# A nanobody interface on the helices of Cas2

The target is the CRISPR-associated endoribonuclease Cas2 from Verrucomicrobiota, possibly a single domain of the protein. The binding site is a helical surface where small and hydrophobic side chains lie among charged ones, and the binder is a nanobody (VHH) of 124 residues. All structures and outcomes here come from a predictive model rather than from measurement, so real binding may differ.

Target sequence: MLTIVAYDIADPKRLRAVAKACEDFGVRVQYSVFECRLEADRFDDFWIELQGIIEPKEDRLVAYRVCAACARGIQTAGCMVCSEKAVAYVL

Starting nanobody: DVQLVESGGGLVHPGGSLRLSCAASGRISSFSTVGWFRQAPGKDREFVAAILIRIDFTYYADSVQGRFTISRDNDKNSVYLQMNSLKPEDTAVYYCAALPRPRYGEREEYYDYWGRGTQVTVSS

Predicted starting complex, target first:
Amino acid sequence: MLTIVAYDIADPKRLRAVAKACEDFGVRVQYSVFECRLEADRFDDFWIELQGIIEPKEDRLVAYRVCAACARGIQTAGCMVCSEKAVAYVL
Amino acid sequence: DVQLVESGGGLVHPGGSLRLSCAASGRISSFSTVGWFRQAPGKDREFVAAILIRIDFTYYADSVQGRFTISRDNDKNSVYLQMNSLKPEDTAVYYCAALPRPRYGEREEYYDYWGRGTQVTVSS
Repeated sequence: MLTIVAYDIADPKRLRAVAKACEDFGVRVQYSVFECRLEADRFDDFWIELQGIIEPKEDRLVAYRVCAACARGIQTAGCMVCSEKAVAYVL
Repeated sequence: DVQLVESGGGLVHPGGSLRLSCAASGRISSFSTVGWFRQAPGKDREFVAAILIRIDFTYYADSVQGRFTISRDNDKNSVYLQMNSLKPEDTAVYYCAALPRPRYGEREEYYDYWGRGTQVTVSS
């Protein structure tokens, strides 16, 4: 099952922690957006972890489940992961 | 059923170093968050440092940033606090704390399990 996880985190330390957690469970497609292909129970564990990291009063976190038909229709353009500042390279 | 035991406290001169250890009767790796707090005489208990175990993410109170390092050893089921460049203001009872889920934060109310503390005294 494909799930798109996106976040907007106010604090730099929490942002680093969220990003680090996301990198273990998905592929970065934008600075704060990941594509996750996980079984339901693995996703639930990941989601619990993210909720433990964020500050609900300041941060946003969202997950969109994408059906298989809609996933086949995803379009992209440009660099999927850009390395101009300080980002790990996707090989 | 989990017991946390701190060790490594003692008396040290200003500028010196100490390494505190926190051992759990269960496996410390089964906790998701481990932190250190301290309480100086006549003051409230305050946050020092914490580690989110699964992602190996560490963070520190501003007062100790750059001087203290929290770490863990998977093989030894222990979490450590390396304290360098110690100051008299670091004098306190140091407590290890833990919880079974990941939680970023400095509030002591987040932590379910607490050790009994180990005394650190920085004095000439």

Residues are numbered sequentially along each chain, without an antibody numbering scheme. One helical stretch of the target contributes Lys13, Arg14, Arg16, Ala17, Lys20, Ala21, Asp24 and Phe25, and another contributes Ile48, Glu49, Gly52 and Ile53. The starting nanobody meets them through its CDR2 and CDR3 loops. Each mutant is made from, and compared with, the best design so far, called the parent sequence. Substitutions always refer to the nanobody.

## CDR3 beside the target's Gly52

Tyr104→Leu replaces a ring that lies against the target's Lys13, Arg14 and Ile53, at a position whose backbone hydrogen-bonds to that of target Gly52. The mutant is predicted to bind worse. Leucine keeps these contacts, and the nanobody's Phe31 gains one with target Asp45. The smaller side chain may cover the long lysine and arginine chains less well than a flat ring does.

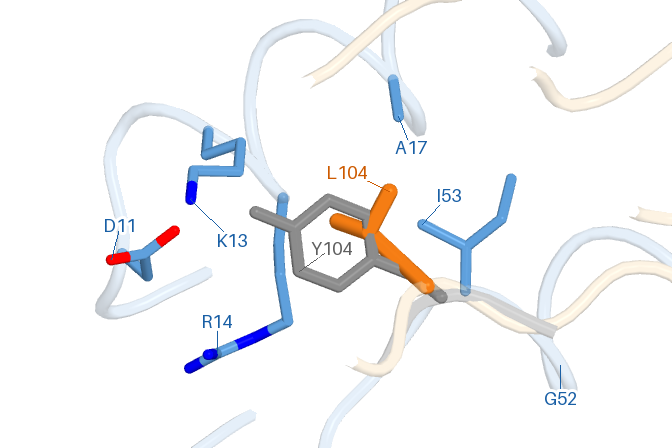
Tyr104→Leu near target Lys13, Arg14, Gly52 and Ile53, with the old side chain gray, the new one orange and target residues blue, as in all close-ups. Each close-up shows one of several predicted models, with close polar atoms joined by dashes; the text goes by what most predictions agree on, which may be fewer bonds.

Arg103→Thr and Tyr104→Phe together change a residue that only grazes target Gly52 and the ring beside it. The modelled interface deteriorates. Thr103 hydrogen-bonds to the backbone of target Gly52, and the nanobody's Phe31 reaches target Glu49. Phe104 still meets target Lys13 and Arg14 but loses Ile53 and the backbone bond to Gly52. Those losses may outweigh the gains, though neither substitution can be blamed alone.

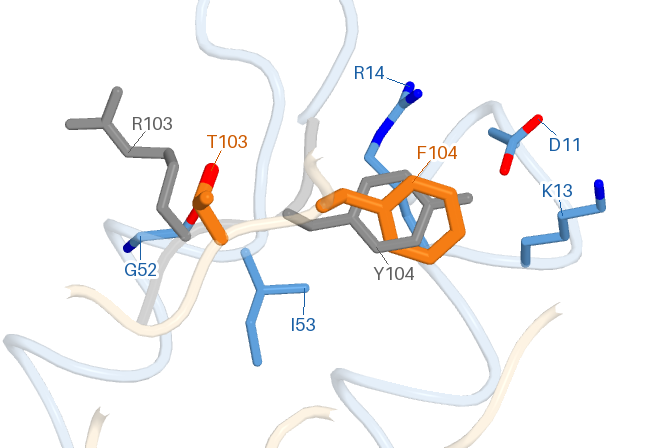
Arg103→Thr and Tyr104→Phe with target Lys13, Arg14, Gly52 and Ile53.

Tyr104→Glu puts a negative charge in place of the ring that touches target Lys13, Arg14 and Ile53. This is predicted to weaken binding severely, and no reliable binding geometry emerges. The basic neighbors might seem to invite an acid, but the position appears to need a broad surface against their hydrocarbon portions and against the isoleucine.

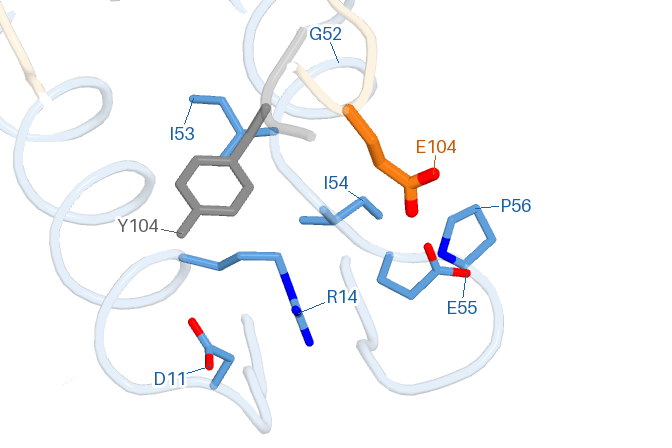
Tyr104→Glu, laid onto the parent's pose, with target Asp11, Arg14, Gly52 and Ile53.

## CDR2 and the neighboring CDR1

Ile55→Val and Phe57→Tyr alter two CDR2 residues. The isoleucine rests on target Ala17, Lys20 and Ala21, with a backbone hydrogen bond to Lys20, while the phenylalanine covers target Arg16 and Ala17. The mutant is a much poorer predicted binder and cannot be placed with confidence. Both substitutions may disturb the fit around Ala17, but this pair does not separate their effects.

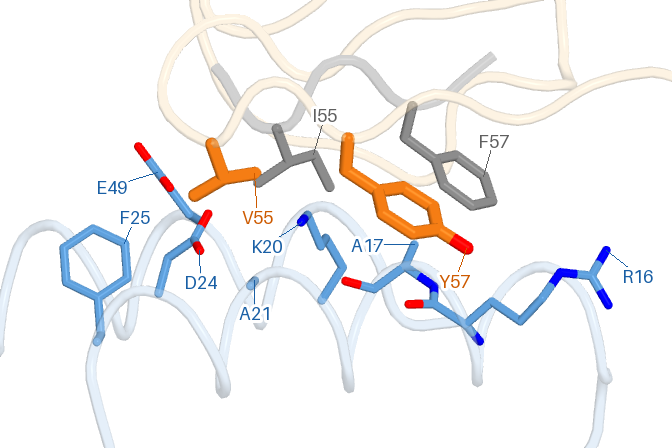
Ile55→Val and Phe57→Tyr with target Arg16, Ala17, Lys20 and Ala21.

Leu52→Phe enlarges a side chain that sits against the target's Ile53. The substitution is predicted to destabilize the complex greatly, leaving the nanobody's position uncertain. Both residues are hydrophobic, so shape is the likelier cause: a rigid ring may not fit the space that leucine fills.

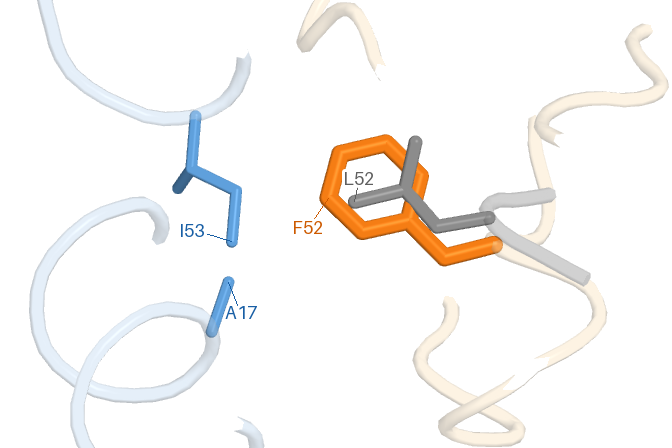
Leu52→Phe with target Ala17 and Ile53.

Ile28→Thr changes a CDR1 residue that has no lasting contact with the target. The modelled interface improves, and the mutant becomes the parent sequence. Threonine also stays clear of the target, while the nanobody's Arg103 now rests against target Gly52. A more polar residue may suit this part of the loop, but the contacts do not show how the effect reaches the interface.

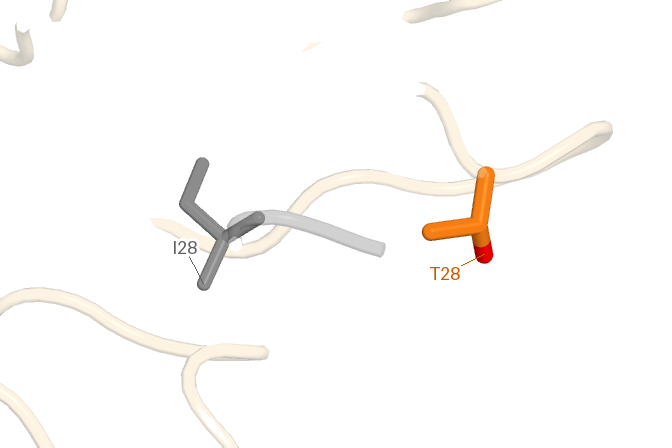
Ile28→Thr, with the old binder laid onto the new pose and no target residue close enough to draw.

Ile55→Val, now alone, shortens the side chain lying over target Ala17, Lys20 and Ala21. Predicted binding is far worse. Valine retains Lys20, Ala21 and the backbone hydrogen bond but no longer reaches Ala17. Alanines leave a shallow hollow on a helix, and isoleucine's extra carbon is probably needed to fill it. This substitution could by itself account for the earlier result with Phe57→Tyr.

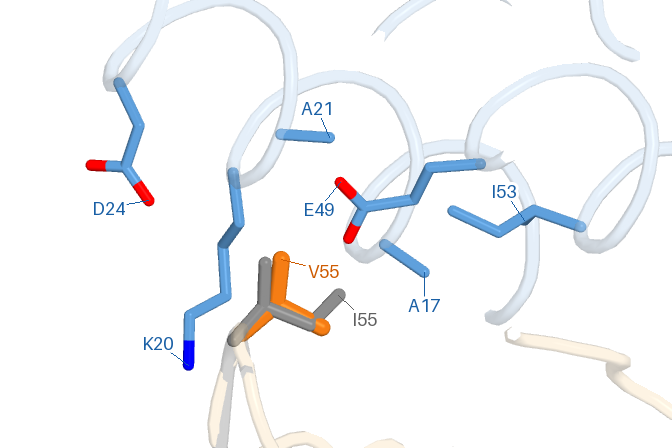
Ile55→Val with target Ala17, Lys20 and Ala21.

Arg54→Ser is paired with Phe57→Trp. The arginine forms salt bridges with target Asp24 and Glu49 and lies against Phe25, and the phenylalanine touches target Arg16 and Ala17. The pair is predicted to weaken binding sharply, and no dependable arrangement of the complex results. Serine has neither the charge nor the length to bridge the two acids, although the larger ring at 57 may also contribute.

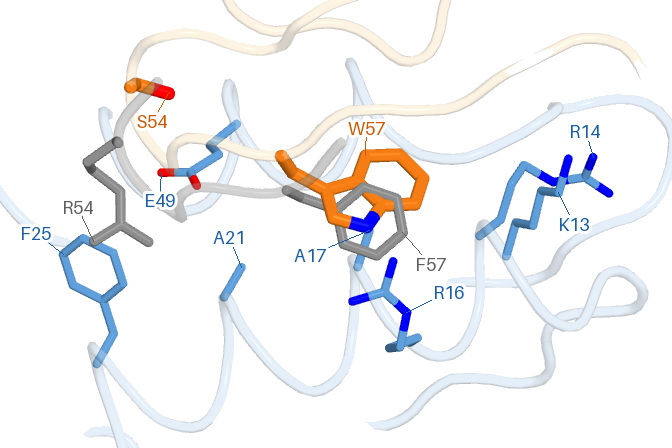
Arg54→Ser and Phe57→Trp with target Arg16, Ala17, Phe25 and Glu49.

Phe57→Tyr and Pro102→Ile combine a change over target Arg16 and Ala17 with one in CDR3, where the proline touches target Glu49. The modelled interface deteriorates markedly. Tyr57 adds contacts with target Lys13 and Lys20 and a hydrogen bond to the Lys13 backbone, and Ile102 adds target Ile53. However, the nanobody's Asp56 loses its backbone hydrogen bond to target Lys20. The new contacts may come at the cost of a displaced CDR2 or a CDR3 no longer stiffened by proline.

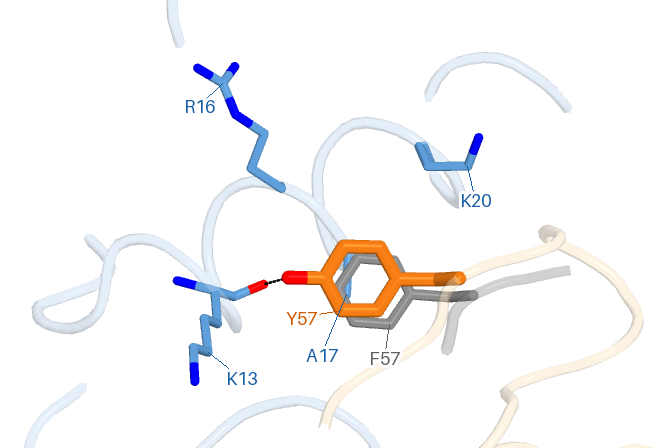
Phe57→Tyr with target Lys13, Arg16, Ala17 and Lys20.

Phe31→Leu in CDR1 and Ile53→Leu in CDR2 replace nanobody residues that make no steady contact with the target in the parent sequence. The result is a poorer predicted binder. Neither leucine engages the target, so the contacts offer no explanation. One or both original residues may help to shape the loops.

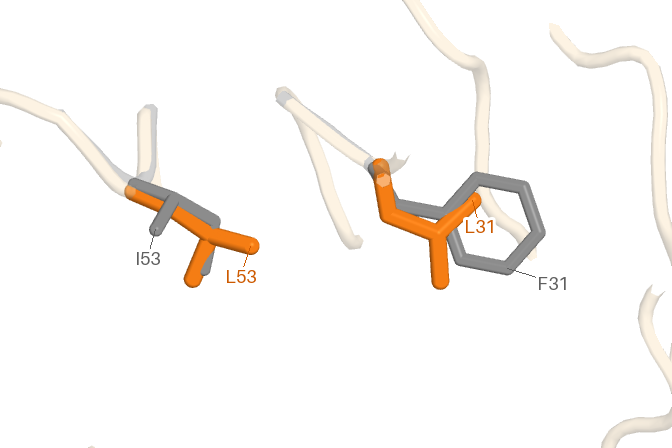
Phe31→Leu and Ile53→Leu in the nanobody, with no target residue close enough to draw.

## CDR3 and the CDR2 contacts on either side

Pro102→Arg introduces a long, positive side chain where the proline meets target Glu49. The complex is predicted to be much less stable, and the model finds no convincing placement. Although the charges are complementary, Glu49 already pairs with the nanobody's Arg54. As with isoleucine at this position, losing proline's compact shape and backbone restraint may be the cost.

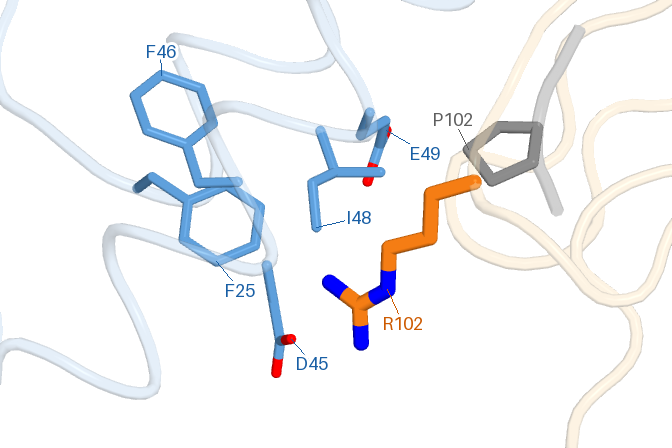
Pro102→Arg with target Phe25, Asp45, Ile48 and Glu49.

Phe57→Trp, on its own, enlarges the ring over target Arg16 and Ala17. The mutant is predicted to bind far worse. Tryptophan keeps both contacts and reaches target Lys13, but the backbone hydrogen bond from nanobody Asp56 to target Lys20 disappears, as it does in the mutant carrying Tyr57 and Ile102. This suggests that a ring larger than phenylalanine shifts the adjoining backbone away from the helix.

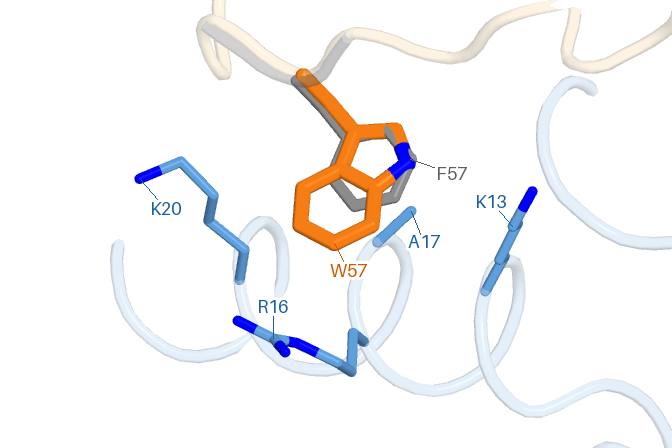
Phe57→Trp with target Lys13, Arg16, Ala17 and Lys20.

Leu99→Ile and Arg103→Lys are conservative CDR3 substitutions, the first at a residue without steady target contact and the second at one resting on target Gly52. Together they are predicted to strengthen binding, and both enter the parent sequence. Ile99 remains away from the target, and Lys103 keeps the Gly52 contact. The unchanged contacts do not explain the gain, which cannot be assigned to either substitution.

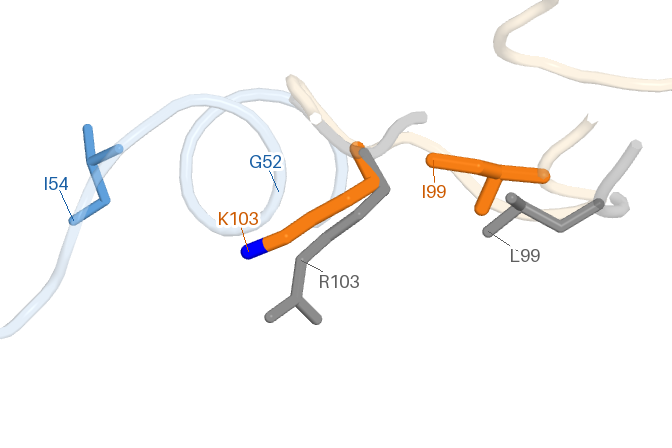
Leu99→Ile and Arg103→Lys with target Gly52 and Ile54.

Tyr111→Phe removes a hydroxyl from a CDR3 residue that has no persistent contact with the target. The modelled interface deteriorates severely, to the point that its geometry is uncertain. No direct contact accounts for this, but the hydroxyl may help hold CDR3 in shape from within the nanobody.

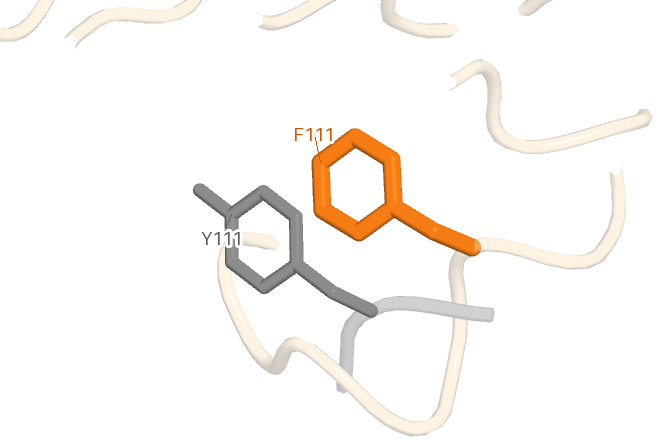
Tyr111→Phe, with no target residue close enough to draw.

Tyr104→Trp enlarges the ring that lies against target Lys13, Arg14 and Ile53. This mutant is a better predicted binder and is carried forward. Tryptophan preserves those contacts and the backbone hydrogen bond to target Gly52, and it also reaches target Ala17. Together with the leucine, phenylalanine and glutamate results, this suggests that the position favors a large aromatic surface spanning both helical stretches.

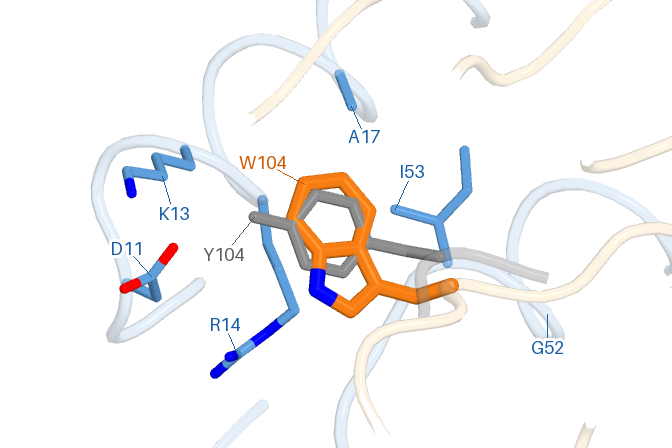
Tyr104→Trp with target Lys13, Arg14, Ala17, Gly52 and Ile53.

Phe57→Pro and Tyr59→Phe replace the ring over target Arg16 and Ala17 and a tyrosine that only brushes target Lys13. Predicted binding weakens greatly, with no well-defined orientation of the nanobody. Proline would remove the ring and constrain the CDR2 backbone, a plausible cause, though the lost hydroxyl at 59 is not tested separately.

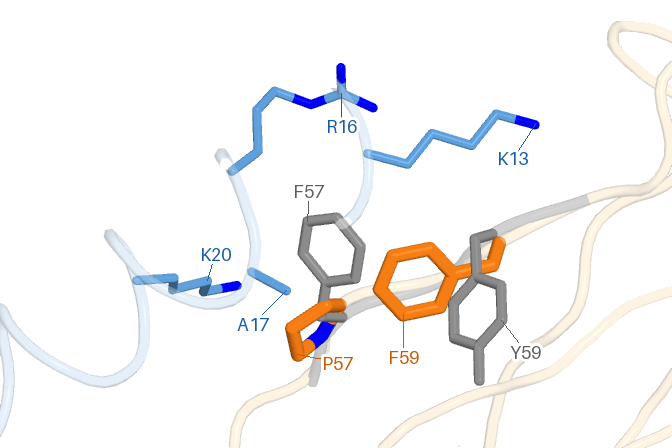
Phe57→Pro and Tyr59→Phe, laid onto the parent's pose, with target Lys13, Arg16, Ala17 and Lys20.

Arg54→Leu and Lys103→Thr remove two positive charges. The arginine bridges target Asp24 and Glu49 beside Phe25, and the lysine touches target Gly52. The pair is predicted to destabilize the complex strongly, and its structure cannot be modelled reliably. Leucine, like serine, cannot form the salt bridges, which probably matters most. However, Thr103 also appears in an earlier mutant with worse predicted binding, and neither substitution is isolated.

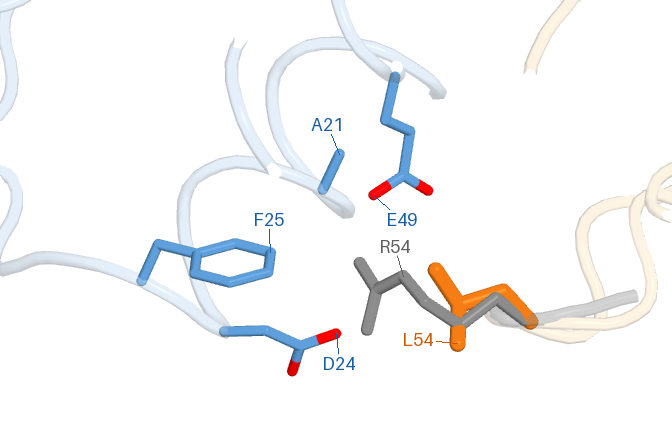
Arg54→Leu, laid onto the parent's pose, with target Ala21, Asp24, Phe25 and Glu49.

## What the target wants from a binder

The best design carries Ile28→Thr, Leu99→Ile, Arg103→Lys and Tyr104→Trp. It is predicted to bind far better than the starting nanobody, and its interface is modelled with confidence.

Final nanobody: DVQLVESGGGLVHPGGSLRLSCAASGRTSSFSTVGWFRQAPGKDREFVAAILIRIDFTYYADSVQGRFTISRDNDKNSVYLQMNSLKPEDTAVYYCAAIPRPKWGEREEYYDYWGRGTQVTVSS

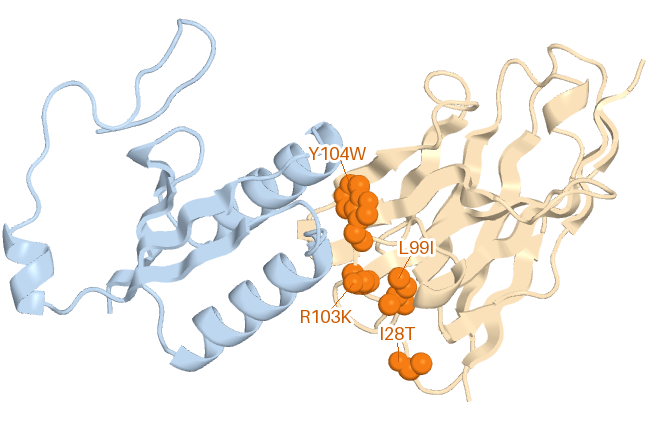
The whole final complex, with the target pale blue, the nanobody pale orange and side chains that differ from the start as orange spheres.

In CDR2, the predictions favor the original, closely fitted side chains. Leu52 meets the target's Ile53, Ile55 fills the space over target Ala17 and Ala21, and Phe57 covers target Arg16 and Ala17. The backbone at nanobody positions 55 and 56 hydrogen-bonds to target Lys20. A long, positive residue at 54 suits the acidic pair of target Asp24 and Glu49, although arginine is only ever replaced alongside another substitution.

In CDR3, the predictions favor a large aromatic residue at 104, with tryptophan the best of those tried, and an intact backbone bond to target Gly52. Compact Pro102 sits against target Ile48 and Glu49, and Lys103 rests on Gly52. The nanobody framework also contributes in the final model, where Tyr60 makes a backbone hydrogen bond and Asp62 a salt bridge to target Lys13.

The predictions argue against bulkier residues at 52 or 57, a shorter one at 55, and a smaller or acidic one at 104. They also disfavor replacing Pro102 or removing the hydroxyl of Tyr111, even though the latter lies outside the interface. On this surface, a nearby opposite charge or an added contact is a poor reason for a substitution that disturbs the existing fit and backbone hydrogen bonds.